User: The target is a WXG100 family type VII secretion target from Scopulibacillus, and the binder is a 77-residue minibinder.

Target sequence: MGNPIDWLEKKAKQAKYNLEAGIIDGFTDNVRQALESFRQAANQYEQSVNTYSSDWEGEKKQQFLSHQQELNAAKFAGQNVAEELIQELRRKAAEYRQKASHVD

Starting design: MSEEEFKKIESKLIRKFREALKEIYDLVEKAYNIVDDAYYKKGTGKLSEKRKERLKELLEFLEELLAIIKLLLKMLE

This is the structural model for those sequences.
Amino acid sequence: MGNPIDWLEKKAKQAKYNLEAGIIDGFTDNVRQALESFRQAANQYEQSVNTYSSDWEGEKKQQFLSHQQELNAAKFAGQNVAEELIQELRRKAAEYRQKASHVD
Amino acid sequence: MSEEEFKKIESKLIRKFREALKEIYDLVEKAYNIVDDAYYKKGTGKLSEKRKERLKELLEFLEELLAIIKLLLKMLE
């Protein structure tokens, strides 16, 4: 255990690391929730595009559908980057919690 | 992996995600303008009420997407 001052310094380090992990997890969860809201809104939009496009004819329709393909590709690319970011943030939070458990 | 190396990876991913979100924002905004032009320019007496309602629904979903993207960009500042 050591003297009381050493014990308090150990507890302070543990609290600091756990606090940092909690802050990261809070941010990660907020981003994840916003991404889920985006995914749901995007699915609703895509369903409406499919319904609307059945009534639309001509060159303007083809330009719109080509634009939707570009938007869809950008959406998937963004989702991949987002998943990678969330994964790294969760790994960082886990690392801080591991540091807290090994404070001497 | 060192703490400095970890921060560089995180910063790179945040930057890439912001860039992806800005691209998506621009594309959603362009889609909005296309639908908005169709709603107002062709809605004066020539569009069925069913077609007008579908265009309005598209505008509402596109507005929601823009708002969520803005929220995500704010979180990444």
């Amino acid at each position: 255990m050591g003297n009381p001052i050493d014990w308090l310094e150990k507890k302070a380090k543990q609290a600091k690391y756990n606090l940092e992990a909690g802050i990261i997890d809070g941010f990660t969860d907020n981003v994840r929730q916003a991404l889920e809201s985006f995914r749901q809104a995007a699915n609703q939009y895509e369903q409406s595009v499919n319904t609307y496009s059945s009534d639309w004819e001509g060159e303007k329709k083809q330009q719109f559908l080509s634009h939707q393909q570009e938007l869809n590709a950008a959406k998937f690319a963004g989702q991949n980057v987002a998943e990678e970011l969330i994964q790294e943030l969760r790994r960082k939070a886990a690392e801080y919690r591991q540091k807290a458990s090994h404070v001497d | 992996m060192s703490e400095e190396e970890f921060k560089k990876i995180e910063s790179k991913l945040i930057r890439k995600f912001r860039e992806a979100l800005k691209e998506i924002y621009d594309l959603v905004e362009k889609a909005y303008n296309i639908v908005d032009d169709a709603y107002y320019k062709k809605g004066t007496g020539k569009l069925s009420e069913k077609r007008k309602e579908r265009l309005k629904e598209l505008l509402e979903f596109l507005e929601e997407l823009l708002a969520i993207i803005k929220l995500l960009l704010k979180m990444l500042e």

How does this design sit on the target?

Model: It lays two helices against a mostly helical surface. Binder helix 1 runs along the target from Phe64 to Tyr96, while helix 2 covers the stretch from Asn30 to Asp55. The contacts are largely hydrophobic, with salt bridges from binder Glu10 to target Lys92 and binder Arg54 to target Asp55. All structures and binding effects discussed here are computed, not measured.

User: Taking the best design so far as the parent sequence, what does p.Arg51Glu do?

Model: It is predicted to be strongly deleterious. Arg51, in binder helix 2, only grazes target Tyr52 and Asp55, and glutamate makes no lasting contact. Reversing the charge near Asp55 probably turns a loose attraction into repulsion.

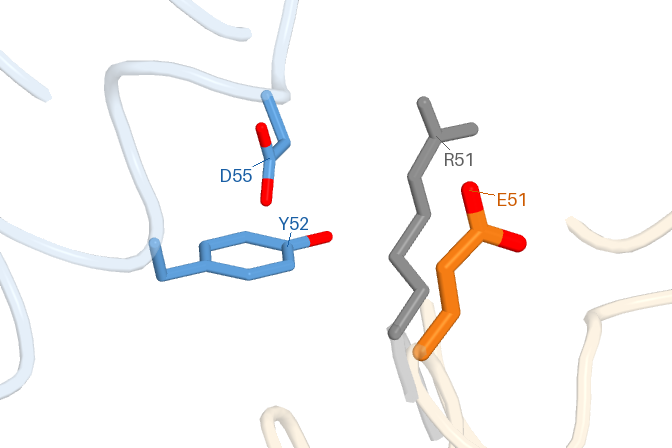
The p.Arg51Glu change beside target Tyr52 and Asp55, with the old side chain gray, the new one orange and target residues blue. Throughout, dashed lines are the polar contacts of just the one model drawn; a bond that most other predictions lack is treated as absent in the text.

User: What about p.Ile14Leu with p.Phe61Val?

Model: The modelled interface deteriorates. In binder helix 1, Leu14 keeps the contact with target Leu85 and adds Phe27. In helix 2, Phe61 lies against target Gln44, Tyr45 and Ser48, whereas the smaller valine misses Ser48. Binder Glu57 also loses its hydrogen bond to that serine. Reduced coverage may matter, but either change could be responsible.

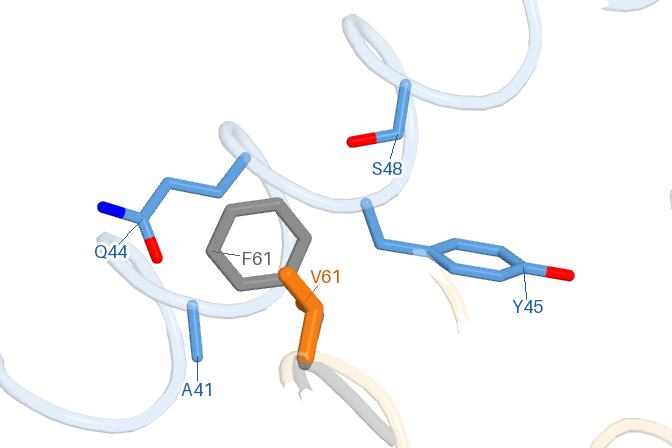
The p.Phe61Val change with target Ala41, Gln44, Tyr45 and Ser48.

User: How does p.Phe17Ile fare?

Model: This variant is predicted to be strongly deleterious. Phe17, in binder helix 1, rests on target Val81 and Ala82, and with isoleucine the binder cannot be placed reliably. Both side chains are hydrophobic, so the ring's size or flat shape is probably what counts.

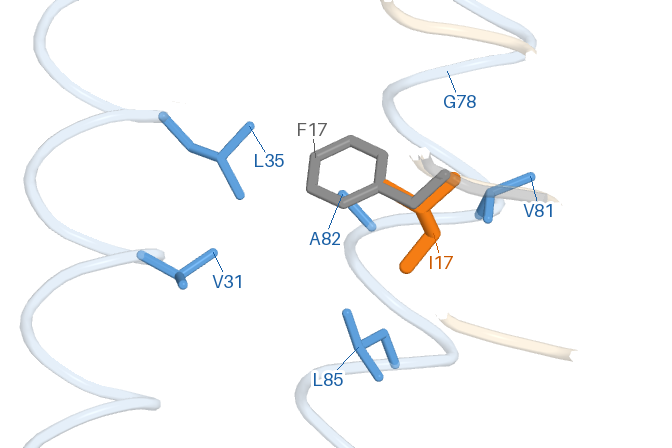
The p.Phe17Ile variant laid onto the parent's pose, among target Val31, Leu35, Gly78, Val81, Ala82 and Leu85.

User: And p.Leu27Glu together with p.Leu76Ala?

Model: The modelled interface deteriorates sharply. Binder Leu27, in helix 1, sits against target His67, Glu70 and Leu71, with a backbone hydrogen bond to His67. Binder Leu76, in helix 2, only brushes target Phe27 and Leu85. The variant has no dependable binding arrangement, and the effects of adding a charge and shortening a side chain cannot be separated.

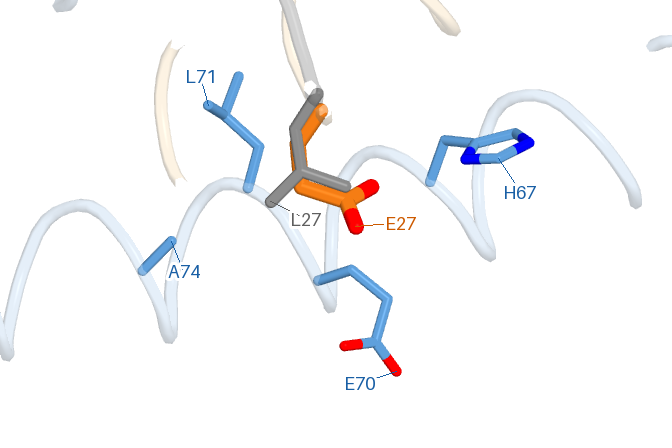
The p.Leu27Glu change beside target His67, Glu70, Leu71 and Ala74.

User: What happens with p.Glu3Pro and p.Leu72Lys?

Model: The pair is predicted to be strongly deleterious, leaving the binder's placement uncertain. In the parent sequence, Glu3 of helix 1 hydrogen-bonds to target Tyr96, and Leu72 of helix 2 covers target Ala34 and Leu35. Proline lacks glutamate's hydrogen-bonding side chain, and lysine brings charge to a nonpolar patch, so either could contribute.

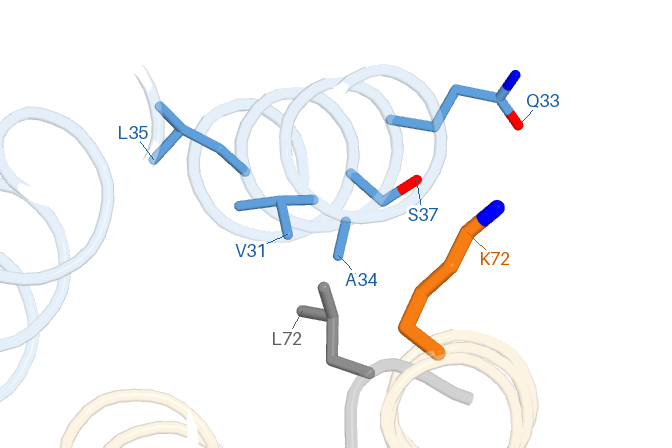
The p.Leu72Lys change near target Val31, Gln33, Ala34, Leu35 and Ser37.

User: What do p.Ala20Asp and p.Leu27His do together?

Model: The modelled interface deteriorates greatly, and no trustworthy pose emerges. Both changes lie in binder helix 1. Ala20 just reaches target Gly78, where a larger, charged aspartate may fit poorly. Histidine may also fail to reproduce leucine's fit against target His67, Glu70 and Leu71, but this variant isolates neither effect.

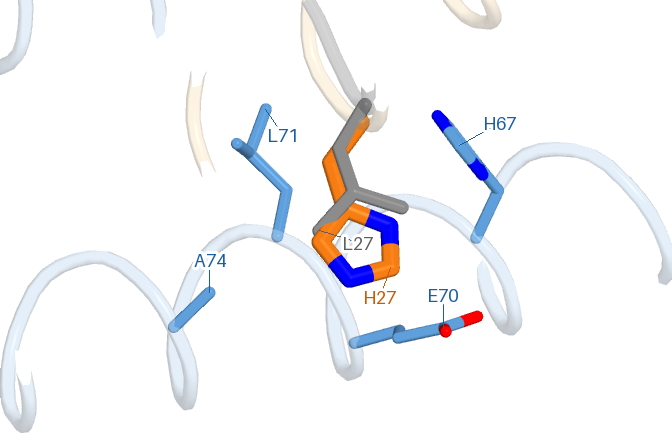
The p.Leu27His change laid onto the parent's pose, with target His67, Glu70, Leu71 and Ala74.

User: How about p.Glu23Arg with p.Leu76Lys?

Model: This combination is predicted to be strongly deleterious. Binder position 23, in helix 1, trades contact with target Ala74 for a salt bridge to Glu70, while binder Lys76 loses leucine's light touch on target Phe27 and Leu85. The binder shifts, separating its Glu10 from target Lys92 and its Val35 from target Phe64. The new salt bridge apparently cannot make up for the wider disturbance.

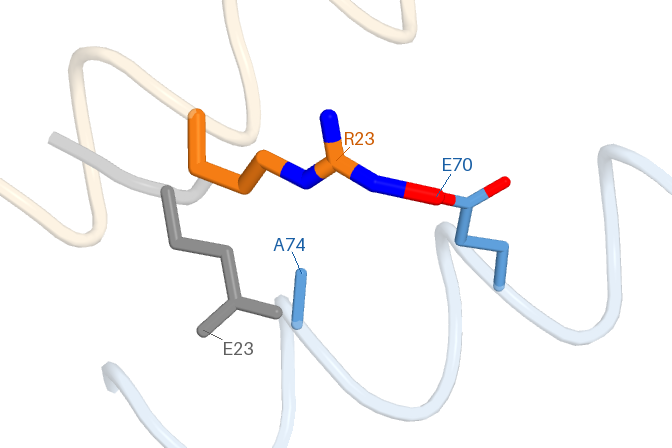
The p.Glu23Arg change next to target Glu70 and Ala74.

User: What is the prediction for p.Leu72Val?

Model: The modelled interface deteriorates sharply, with no reliable placement of the binder. Valine is nonpolar but shorter than leucine, and less comfortable in a helix. Binder position 72 may therefore need leucine's reach toward target Ala34 and Leu35, as well as its hydrophobicity.

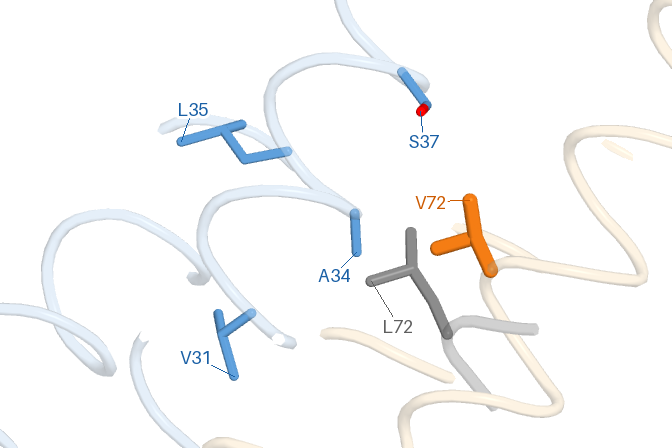
The p.Leu72Val change with target Val31, Ala34, Leu35 and Ser37.

User: And for p.Leu27Ile?

Model: It is predicted to be strongly deleterious, and the pose is too uncertain to read new contacts from. Isoleucine matches leucine in size but branches closer to the backbone, which may spoil the fit against target His67, Glu70 and Leu71.

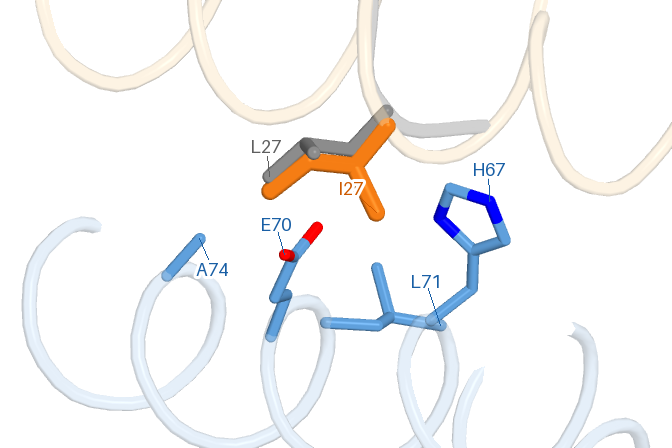
The p.Leu27Ile change beside target His67, Glu70, Leu71 and Ala74.

User: What does p.Ile14Met do?

Model: The modelled interface deteriorates. Methionine retains the contact with target Leu85 and reaches Phe27, as leucine does. Elsewhere, binder Arg54 stops packing against target Tyr52, and binder Glu57 loses its hydrogen bond to target Ser48. Those distant losses may matter, since the local contacts do not explain the result.

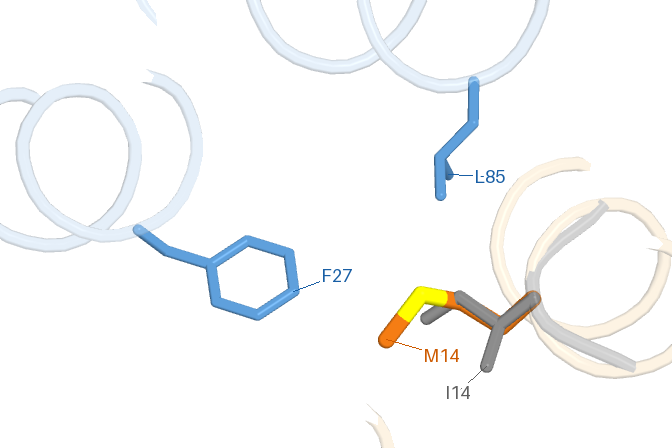
The p.Ile14Met change with target Phe27 and Leu85.

User: How does p.Leu27Tyr compare with the parent sequence?

Model: It is predicted to be deleterious. Tyrosine preserves leucine's contacts, including the backbone hydrogen bond to target His67, and extends to target Ala74. The bond between binder Glu57 and target Ser48 disappears. The bulky ring may be accommodated at some cost, though the contacts give no clear cause.

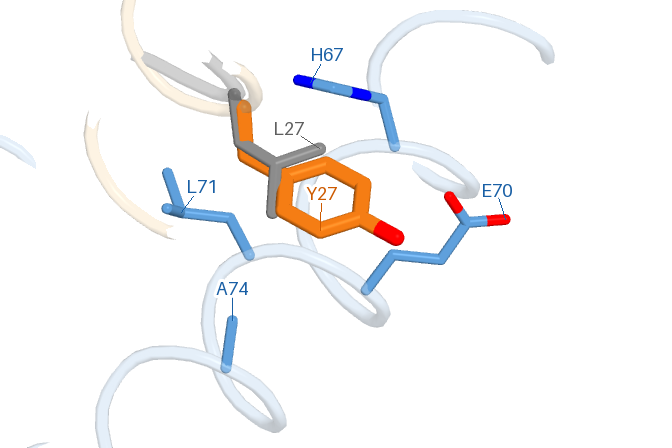
The p.Leu27Tyr change near target His67, Glu70, Leu71 and Ala74.

User: What about p.Leu13Lys combined with p.Arg51Glu?

Model: The modelled interface deteriorates greatly, and the binder finds no convincing position. Leu13, in binder helix 1, lies against target Glu84, Leu85 and Glu88. Lysine might suit the glutamates but is a poorer partner for Leu85. Because p.Arg51Glu is strongly deleterious alone in the predictions, lysine's share is unknown.

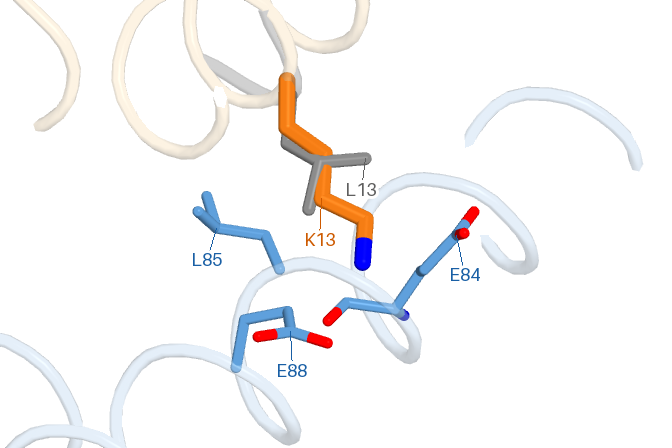
The p.Leu13Lys change laid onto the parent's pose, with target Glu84, Leu85 and Glu88.

User: What happens with p.Leu62Glu and p.Met75Leu?

Model: The pair is predicted to be beneficial, and this variant becomes the parent sequence. Both changes are in binder helix 2. Glu62 still rests on target Tyr45, plausibly through the nonpolar stem of its side chain. Leu75 keeps methionine's contact with target Asn30 but not those with Val31 and Ala34.

Farther away, binder Ile34 gains target Gln63, binder Val35 gains target Tyr52, and binder Arg51 hydrogen-bonds to that tyrosine's backbone. These additions may outweigh the lost bond from binder Glu57 to target Ser48, but neither change can be credited alone.

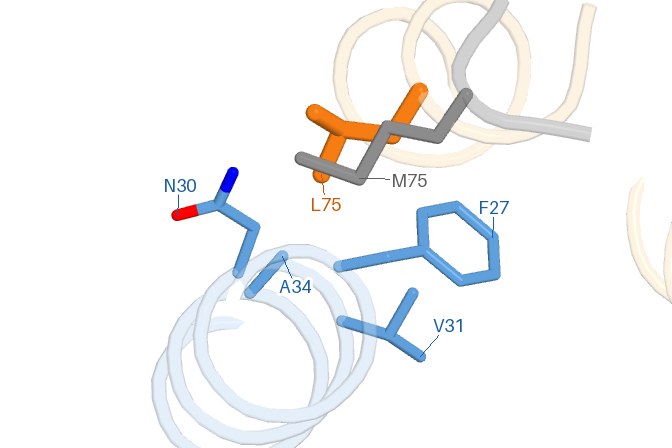
The p.Met75Leu change among target Phe27, Asn30, Val31 and Ala34.

User: On that parent sequence, what do p.Leu13Gln and p.Glu62Val do?

Model: The modelled interface deteriorates sharply. Binder Gln13 touches target Glu88 but gives up Glu84 and Leu85, while binder Val62 stays on target Tyr45. Contacts rearrange near the binder's N-terminus, and those just gained by its Ile34 and Val35 vanish. Poorer hydrophobic packing at position 13 is a plausible cause, although valine may contribute.

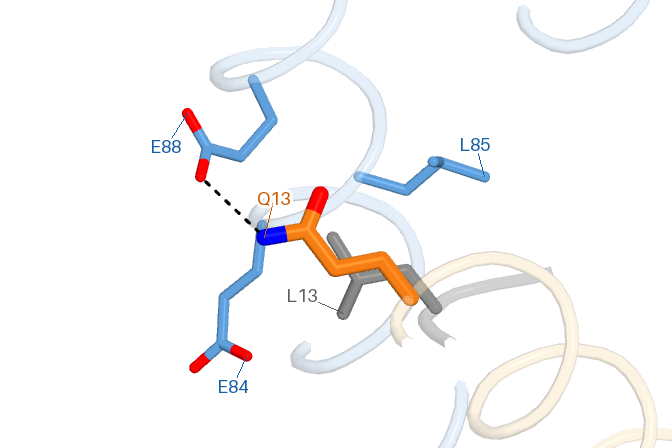
The p.Leu13Gln change beside target Glu84, Leu85 and Glu88.

User: How does p.Ile24Leu fare?

Model: It is predicted to be roughly neutral, so the parent sequence keeps Ile24. At this helix 1 position, both side chains meet target Phe38, Ala74 and Lys75, and leucine adds Leu71. Binder Ala38 gains target Trp56, binder Val35 loses target Tyr52, and binder Arg51 moves its hydrogen bonding from Tyr52 to the target's Asp55 backbone. The gains and losses seem to cancel.

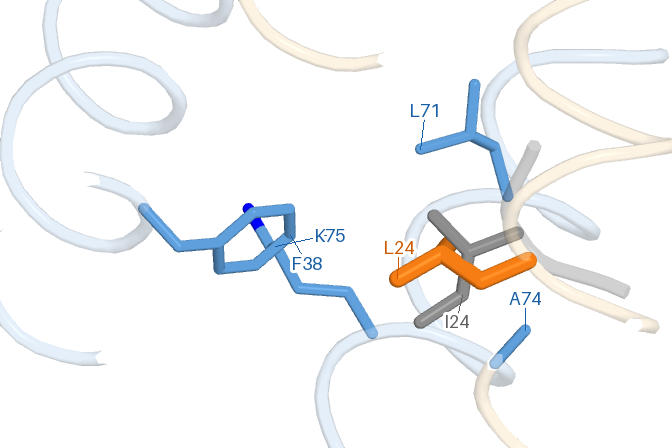
The p.Ile24Leu change with target Phe38, Leu71, Ala74 and Lys75.

User: What about p.Leu27Glu by itself?

Model: The modelled interface improves, and the change joins the parent sequence. Binder Glu27 keeps leucine's packing against target Glu70 and Leu71, and a side-chain hydrogen bond to target His67 replaces the backbone one. That bond may offset the like charge of nearby Glu70. Binder Leu13, Phe17 and Ile24 gain target Val81, Gly78 and Leu71, respectively, while binder Glu10 and Ile34 lose target Leu89 and His67.

The earlier variant containing this change also has p.Leu76Ala and lacks the two accepted helix 2 changes, so either difference could explain the contrast.

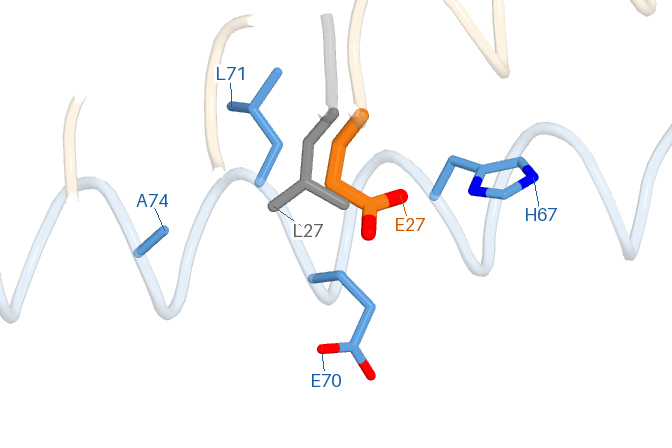
The p.Leu27Glu change with target His67, Glu70, Leu71 and Ala74.

User: And p.Leu13Lys with p.Glu62Leu?

Model: This variant is predicted to be strongly deleterious and is not carried forward. In the parent sequence, Leu13 contacts target Val81, Glu84 and Leu85, and Glu62 contacts target Tyr45. With both replaced, the binder has no well-defined placement. A charge against Val81 and Leu85 may be costly, but restoring leucine at position 62 could matter too.

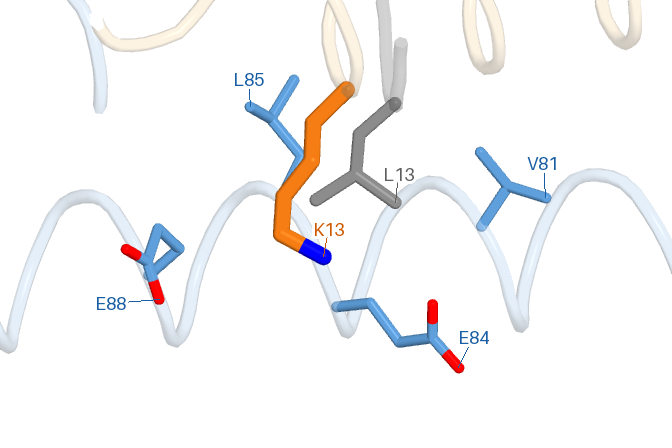
The p.Leu13Lys change near target Val81, Glu84, Leu85 and Glu88.

User: Which design comes out best overall?

Model: It is the one carrying p.Leu27Glu, p.Leu62Glu and p.Met75Leu. Its modelled interface improves on the start and is predicted with confidence.

Final design: MSEEEFKKIESKLIRKFREALKEIYDEVEKAYNIVDDAYYKKGTGKLSEKRKERLKELLEFEEELLAIIKLLLKLLE

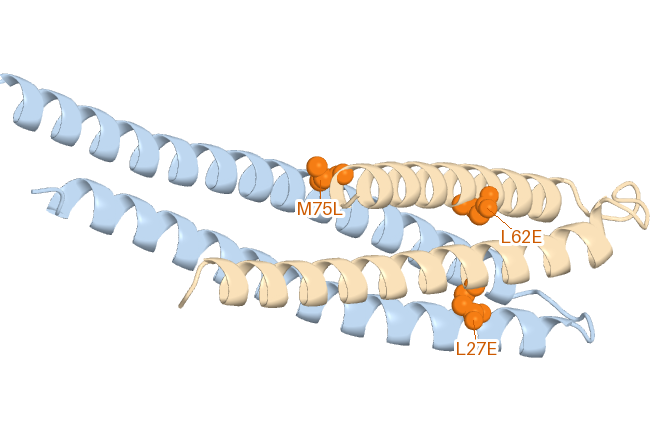
The whole final complex, with the target pale blue, the binder pale orange and side chains that differ from the start as orange spheres.

User: What does this target want from a binder?

Model: The predictions favor two helices with a closely fitted hydrophobic face. On binder helix 1, that means phenylalanine at 17 over target Gly78 and Ala82, and isoleucine or leucine at 24 against target Phe38 and Leu71. Leucine at 13 appears to suit target Val81 and Leu85, though that evidence comes from paired changes. On helix 2, binder Leu58, Phe61 and Leu65 surround target Tyr45, and position 72 favors leucine against target Ala34.

Charged side chains are favored at particular sites: binder Arg51 and Arg54 pair with target Asp55, and binder Glu27 hydrogen-bonds to target His67. The predicted benefit of Glu27 is seen alongside binder Glu62 and Leu75, which are themselves supported only as a pair.

The predictions disfavor glutamate at binder position 51 and several seemingly mild swaps: isoleucine at 17 or 27, valine at 72 and methionine at 14. Tyrosine at 27 also fares worse, and paired changes suggest caution with polar residues at 13 or replacements for Leu76. Across these models, side-chain shape seems to matter more than simply reaching additional target residues.